Student: The target is ATPase P from Betaproteobacteria, possibly just one domain of it, and the binder is an antibody Fv.

Target: MTVCEFGIIGMRDEQCLRTVTNAIQDLPGITHVEITLASGRATIEFGTFVSEADIRQAVEDAGFATE

Starting design: VH: EVQLLESGGGLEQPGGSLRLSCVVSGFTISAPHLNWVRQAPGKGLEWVAIILYRSGRTYHADSVKGRFTISRDDSKNTLFLQMNNLRAEDTAVYYCTTEYRISRYQLNYFWGQGTLVTVSS VL: DIVMTQSPLSLPVSPGEPASISCRSTQSFSGSTNIYIDWYLQKPGQSPQLLIYLASNRYSGVPDRFSGSGSGTYFTLKISRVEAEDFGVYYCVQTLDAPWTFGQGTKLEIK

This is the structural model for those sequences.
Amino acid sequence: MTVCEFGIIGMRDEQCLRTVTNAIQDLPGITHVEITLASGRATIEFGTFVSEADIRQAVEDAGFATE
Amino acid sequence: EVQLLESGGGLEQPGGSLRLSCVVSGFTISAPHLNWVRQAPGKGLEWVAIILYRSGRTYHADSVKGRFTISRDDSKNTLFLQMNNLRAEDTAVYYCTTEYRISRYQLNYFWGQGTLVTVSS
Amino acid sequence: DIVMTQSPLSLPVSPGEPASISCRSTQSFSGSTNIYIDWYLQKPGQSPQLLIYLASNRYSGVPDRFSGSGSGTYFTLKISRVEAEDFGVYYCVQTLDAPWTFGQGTKLEIK
């Protein structure tokens, strides 16, 4: 079980939050997603077959930058 | 309709080599992981190897590490398993399997019919 | 490696009767939003076919007599009324971490 943390830029409301959360949860091997709308901080738990790069790409494909 | 077709199985001597192929047809890959799973005669299922979408990272079971190599050729829509230094315990039906995922609840799993590898003196 | 242990290994059942198969893991899946435990049926001479994914979700086309449940280290596949086409070998598998690990299989057979 691996954990990563990163920032998400451009989430303005609960709909943005739902969009990003679903984009991450649709990846294979995601076990936990925690995202704070106010701070833009994401904490993601995942297994062997997905990486932080995959997670960041899913966020970017959904229309939001990562830092 | 999706079809996975394995080939390349056969009879080989210990220490020999075989290359298995799995030709994938009938879908556009969006985010699949491609796997080999084997089943020795009269035994259960054993995972052999996976190649990950996008990164191309691979993982192999300890029982085959250093001897088998999973790979893919996207231009041919084909998954491979290169099997070197074969042992009698590698005797099994080898299945390729993949998942086509739209979301965590909208997914399809596909399995081939299998190809038999027999390793004996 | 996460070890998956199935019980029973053989389950004689008369058609029309219920059946229950368990699978126990050496690592806990507690606290996970998604539980990467799947159930397969393999009929004689056929490739495995997916029944249940993410511990409790029926795969497309699977009859509603099949149900999966469980959390932590203990998972169950239930068949409410066994039909003739249900006989074969059932496998649980965890697909979260390398290596994937299958249970030993449970042979569901006519009593």

Where is the site?

Tutor: It centers on the stretch from Gln25 to Val33 and the loop containing Thr48 and Phe49. Antibody residues carry H: or L: for the heavy or light chain, numbered sequentially along each; target residues have no prefix. Every structure and binding effect here is computed, not measured.

Student: With the starting design as the reference, what does H:Arg101Leu/L:Ala98Arg do?

Tutor: H:Arg101 rests against Pro28, while L:Ala98 contacts Phe49 and hydrogen-bonds to Thr48 through its backbone. Predicted binding is much weaker, with no reliable pose. Arginine may crowd that loop, though either mutation could be responsible.

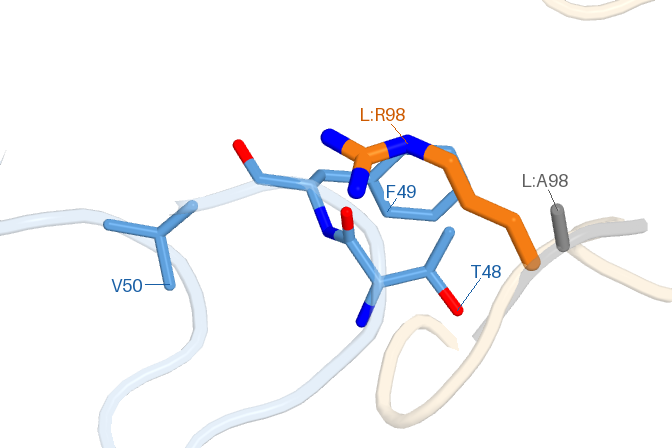
L:Ala98Arg on the reference pose near Thr48 and Phe49, with the old side chain gray, the new orange and the target blue. These views use one predicted model apiece and draw its polar contacts as dashes; only those that persist from model to model count as bonds in the text.

Student: And L:Asp97Leu/L:Ala98Tyr?

Tutor: These neighbors in CDR-L3 both hydrogen-bond to Thr48. The pair is predicted to weaken binding greatly, and placement becomes uncertain. Leucine's side chain cannot hydrogen-bond, and tyrosine may be too large.

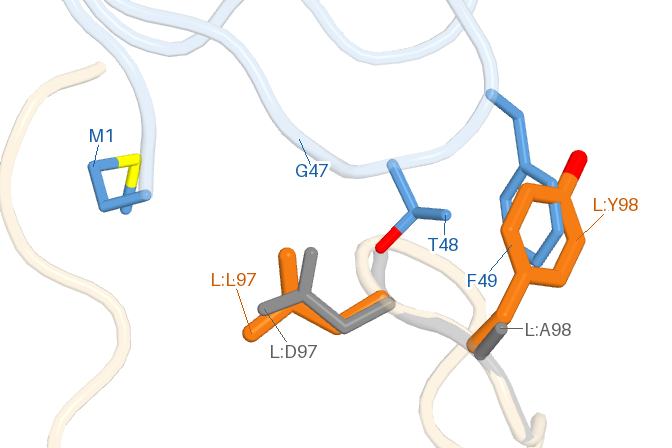
L:Asp97Leu/L:Ala98Tyr on the reference pose beside Thr48 and Phe49.

Student: What about H:Leu52Tyr alone?

Tutor: H:Leu52, in CDR-H2, lies against Phe49. Predicted binding is far weaker, and no dependable pose emerges. The space beside Phe49 probably suits leucine better than a larger, polar ring.

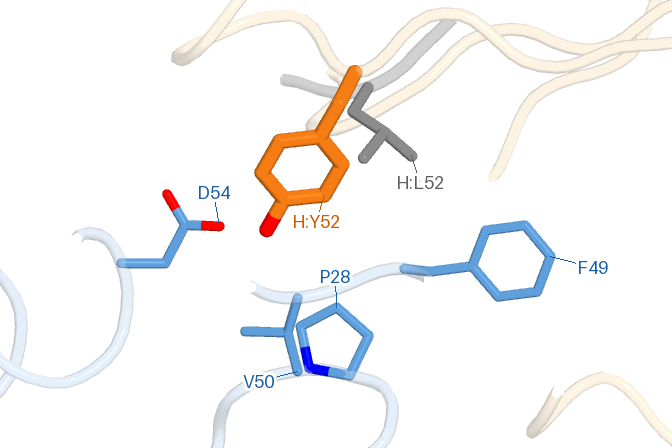
H:Leu52Tyr near Pro28 and Phe49.

Student: How does H:Ser103Asn/L:Thr95Tyr fare?

Tutor: H:Ser103 contacts Asp26, and L:Thr95 grazes Phe49. This variant is predicted to weaken binding sharply. Both residues grow, suggesting crowding, but the pose is too uncertain to tell.

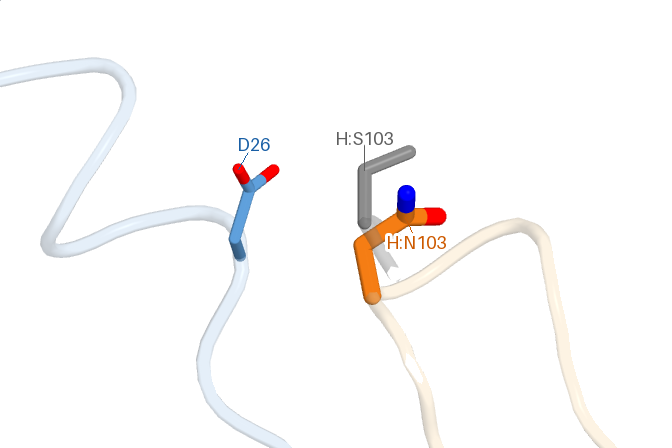
H:Ser103Asn beside Asp26.

Student: And H:Ile50Leu/L:Leu96Met?

Tutor: H:Ile50 touches Phe49; L:Leu96 nestles among Met1, Gly29, Thr31 and Gly47. Predicted binding is much weaker, without a credible pose. Both stay hydrophobic, so shape may matter at one or both positions.

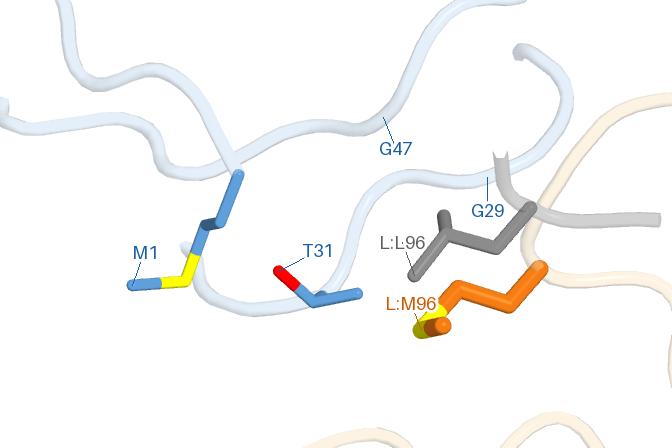
L:Leu96Met among Met1, Gly29, Thr31 and Gly47.

Student: What happens with L:Asp97Glu?

Tutor: L:Asp97 hydrogen-bonds to the side chain and backbone of Thr48. Predicted binding is stronger, making this variant the reference. Glutamate keeps those bonds, contacts Gly47 and bonds to the Met1 backbone, probably thanks to its extra methylene.

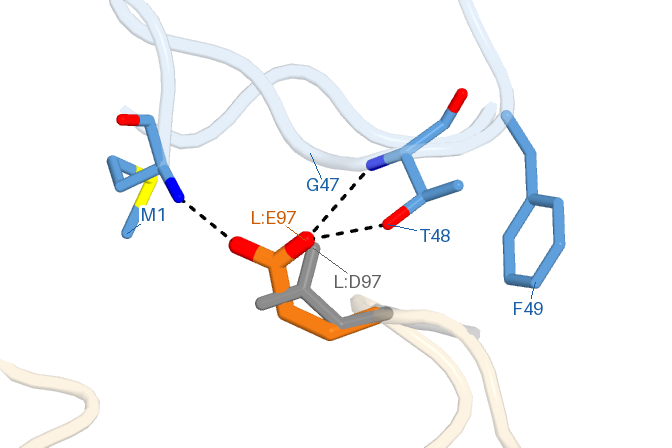
L:Asp97Glu near Met1, Gly47 and Thr48.

Student: Then L:Glu97Gln?

Tutor: L:Glu97 spans Met1, Gly47 and Thr48. The amide is predicted to weaken binding. It holds Thr48 but loses Met1 and Gly47, suggesting that the carboxylate matters as well as length.

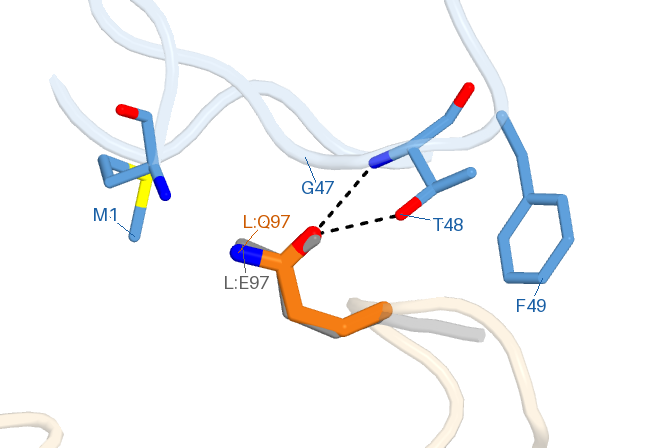
L:Glu97Gln near Met1, Gly47 and Thr48.

Student: What about H:Ser103Gly/L:Tyr36Leu?

Tutor: H:Ser103 now only brushes Asp26. L:Tyr36, in CDR-L1, covers Pro28, Gly29 and Thr31 and bonds to the backbone of Leu27, Gly29 and Ile30. Predicted binding is far weaker. Glycine's backbone bonds to Asn22, but leucine retains only Gly29, and heavy-chain contacts shift. Losing the ring and its hydroxyl plausibly contributes.

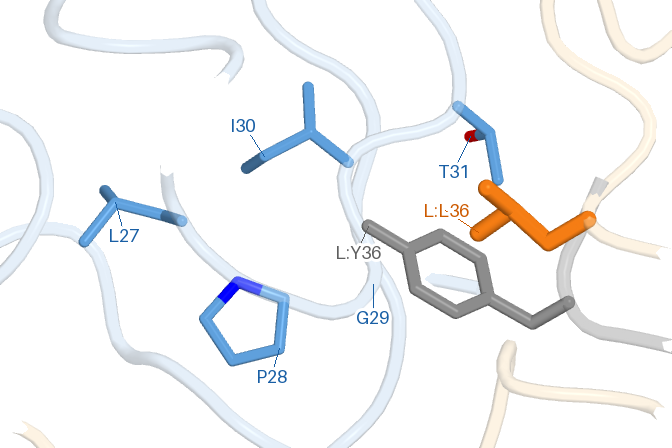
L:Tyr36Leu against the stretch from Leu27 to Thr31.

Student: And H:Ile50Trp/H:Arg104Thr?

Tutor: H:Ile50 meets Phe49, while H:Arg104, in CDR-H3, hydrogen-bonds to Gln25 and, through its backbone, Asp26. Together they are predicted to weaken binding greatly, leaving the pose unresolved. Tryptophan may crowd Phe49, and threonine may fall short of Gln25.

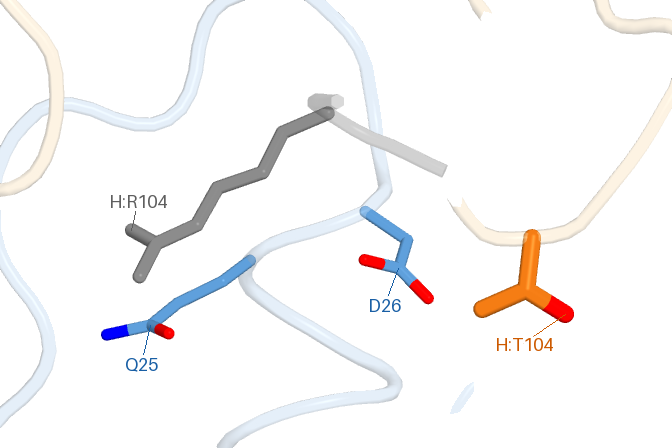
H:Arg104Thr on the reference pose beside Gln25 and Asp26.

Student: How about H:Arg104Ser/L:Leu96Tyr?

Tutor: H:Arg104 holds Gln25, and L:Leu96 sits between Gly29 and Gly47. Again predicted binding is much weaker, with no trustworthy placement. Serine lacks arginine's reach and tyrosine may overfill leucine's niche, but their effects cannot be separated.

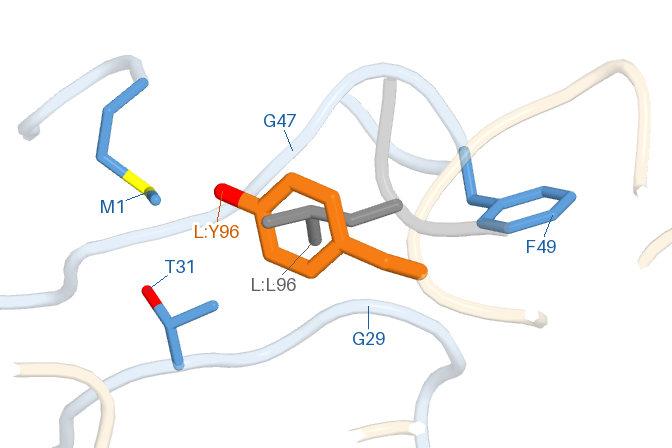
L:Leu96Tyr among Met1, Gly29, Thr31 and Gly47.

Student: What does H:Tyr59Phe/L:Tyr36Leu do?

Tutor: H:Tyr59 contacts Thr48 and Phe49 and bonds to the Thr48 backbone; L:Tyr36 lines the Pro28 loop. Predicted binding is weaker. Phenylalanine keeps only Phe49, and leucine only Gly29. Each gives up a hydroxyl, which probably costs its grip on the target's backbone.

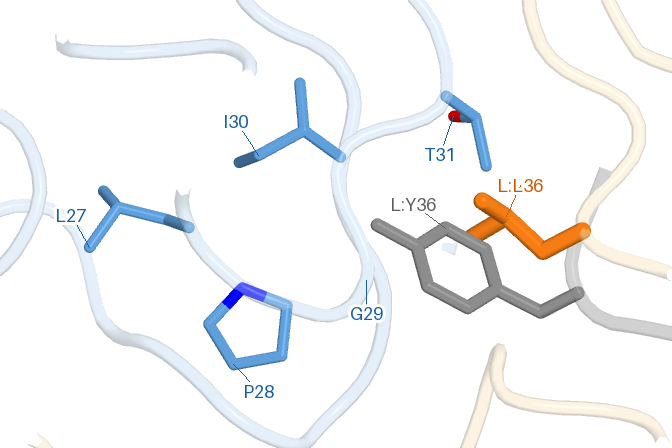
L:Tyr36Leu beside Pro28, Gly29 and Ile30.

Student: And L:Thr33Asn/L:Glu97Ser?

Tutor: L:Thr33 touches Gln25 and bonds to the backbone of Ile30 and Thr31; L:Glu97 links Met1 and Thr48. The pair is predicted to weaken binding severely, and the pose is unreliable. Serine lacks glutamate's reach and charge, while asparagine's share is unknown.

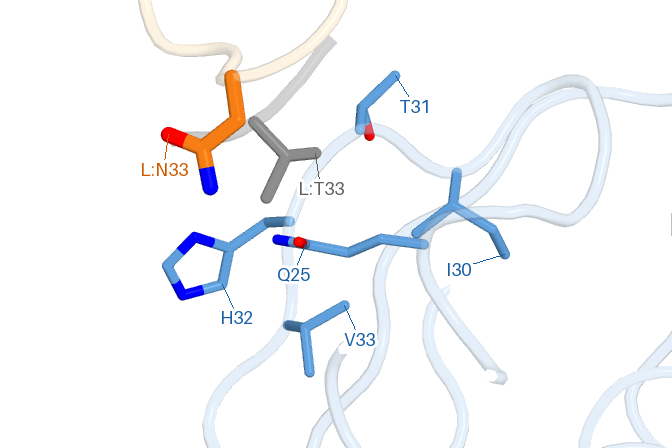
L:Thr33Asn near Gln25, Ile30 and Thr31.

Student: What about H:Arg57Lys/L:Asn34Arg?

Tutor: H:Arg57 skims Val50, Ser51 and Asp54, and L:Asn34 now lightly touches Gln25, Ile30 and Thr31. Here predicted binding is weaker. Lysine makes no lasting contact. The new arginine bonds to the backbone of Gln25 and Thr31, but H:Arg104 loses Gln25, so the arginines may compete.

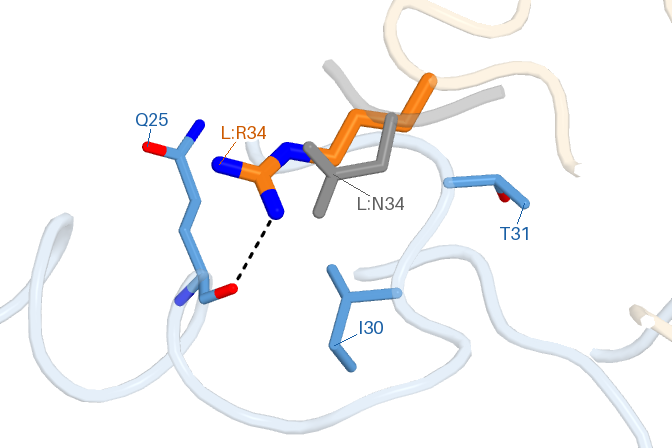
L:Asn34Arg near Gln25, Ile30 and Thr31.

Student: And H:Tyr59Asp/L:Thr95Asn?

Tutor: H:Tyr59 lies over Thr48 and Phe49, while L:Thr95 hardly reaches Phe49. Predicted binding is far weaker. Asparagine stays marginal and aspartate merely grazes Thr48, so the missing aromatic cover is a likely contributor.

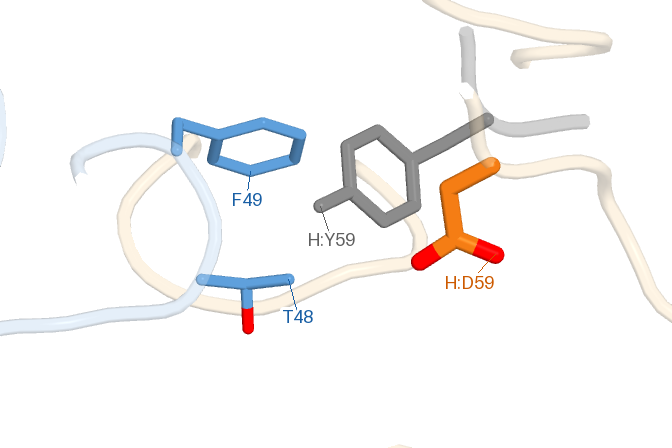
H:Tyr59Asp beside Thr48 and Phe49.

Student: How does L:Thr33Asp/L:Tyr36Trp fare?

Tutor: Both old residues bond to the target's backbone around Ile30, and L:Tyr36 also covers Pro28 and Gly29. This variant is predicted to strengthen binding and becomes the reference. Aspartate keeps the backbone pairing with Thr31 and bonds to Gln25, His32 and the Val33 backbone. Tryptophan preserves the cover and the Ile30 bond, and L:Asn34 gains bonds to Gln25 and Ile30. The richer polar network may explain the gain, though neither mutation is isolated.

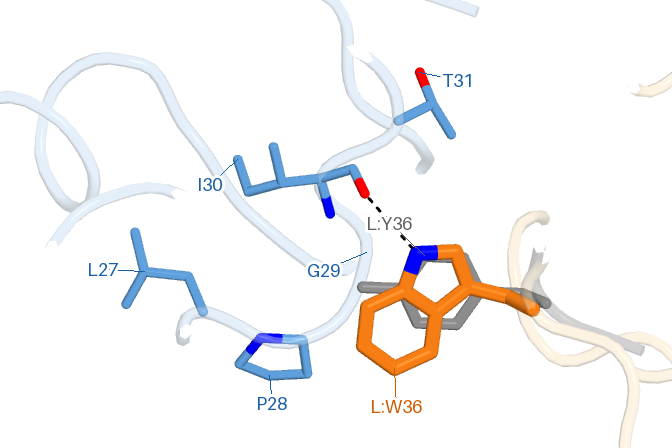
L:Tyr36Trp beside Pro28, Gly29 and Ile30.

Student: What about H:Tyr59Trp/H:Arg101Leu?

Tutor: H:Tyr59 bonds to the Thr48 backbone, and H:Arg101 now only skirts Asp26 and Pro28. Predicted binding is weaker. Tryptophan still contacts Thr48 and Phe49 but lacks that bond; leucine meets Asp26, and H:Arg104 loses Gln25. Either lost bond could contribute.

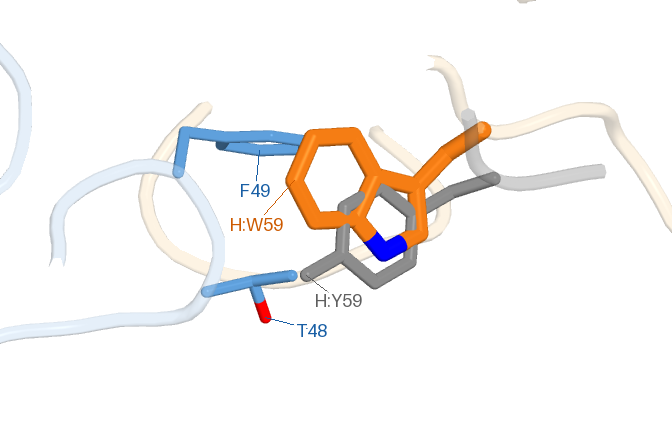
H:Tyr59Trp beside Thr48 and Phe49.

Student: And H:Arg54Lys/L:Trp100Ile?

Tutor: H:Arg54 touches the target's Asp54 and forms a salt bridge with Asp61; L:Trp100 rests on Phe49. The pair is predicted to strengthen binding, so it becomes the reference. Lysine scarcely reaches Asp61, and isoleucine still contacts Phe49. These contacts do not explain the gain.

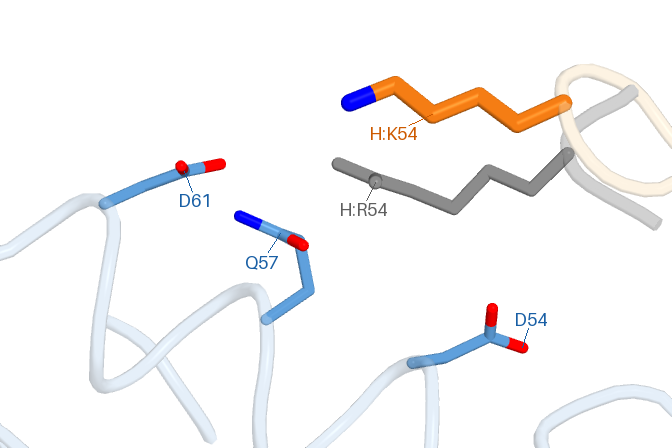
H:Arg54Lys near the target's Asp54, Gln57 and Asp61.

Student: What does H:Pro32Trp/L:Ala98Ser do?

Tutor: H:Pro32 has no persistent target contact, while L:Ala98 meets Thr48 and Phe49. Predicted binding is essentially unchanged, and the reference stays. Tryptophan also remains off the target, and serine reproduces alanine's contacts, probably because it is similarly small.

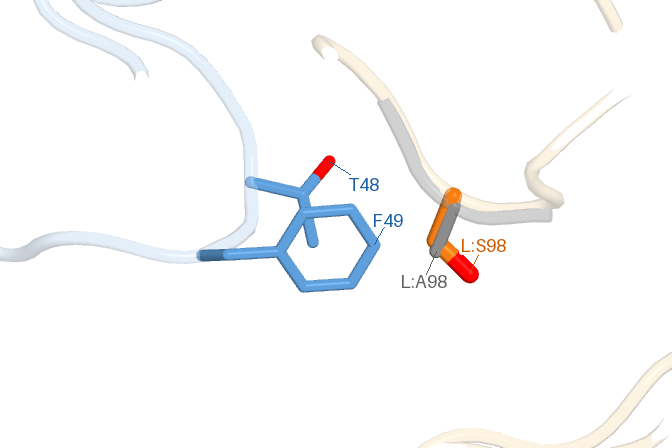
L:Ala98Ser beside Thr48 and Phe49.

Student: Which design comes out best overall?

Tutor: The one carrying H:Arg54Lys/L:Thr33Asp/L:Tyr36Trp/L:Asp97Glu/L:Trp100Ile. Its predicted binding is much stronger than the starting design's, and its interface is modelled with confidence.

Final design: VH: EVQLLESGGGLEQPGGSLRLSCVVSGFTISAPHLNWVRQAPGKGLEWVAIILYKSGRTYHADSVKGRFTISRDDSKNTLFLQMNNLRAEDTAVYYCTTEYRISRYQLNYFWGQGTLVTVSS VL: DIVMTQSPLSLPVSPGEPASISCRSTQSFSGSDNIWIDWYLQKPGQSPQLLIYLASNRYSGVPDRFSGSGSGTYFTLKISRVEAEDFGVYYCVQTLEAPITFGQGTKLEIK

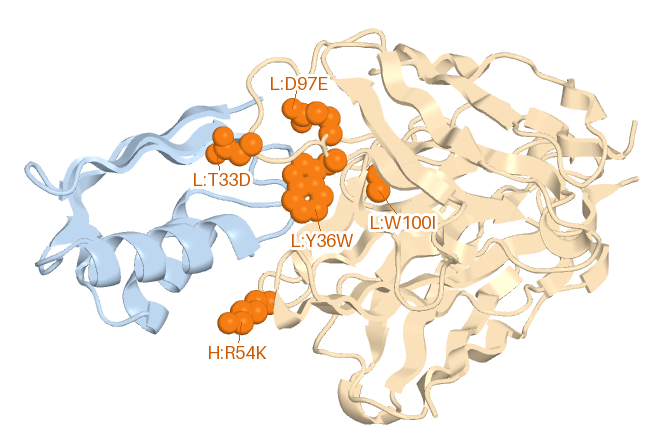
The final complex, with the target pale blue, the binder pale orange and side chains differing from the start as orange spheres.

Student: So what does this target want from a binder?

Tutor: Around Phe49, the predictions favor aliphatic side chains at H:50, H:52 and L:100, with H:Tyr59 supplying both a ring and a hydroxyl for the Thr48 backbone. In CDR-L3 they favor leucine at L:96, glutamate at L:97 to bridge Met1 and Thr48, and a small residue at L:98.

Along the Pro28 loop, they favor an aromatic hydrogen-bond donor at L:36, flanked by L:Asp33 and L:Asn34 bonding to Gln25 and nearby backbone. H:Arg104 also holds Gln25, and H:Arg57 forms a salt bridge with Asp54.

They disfavor bulkier residues at H:50, H:52 or L:98, shortening H:Arg104, leucine at L:36, replacing H:Tyr59 and removing the charge at L:97. Only the warnings about H:52 and L:97 rest on single mutations; the others come from pairs and are less certain.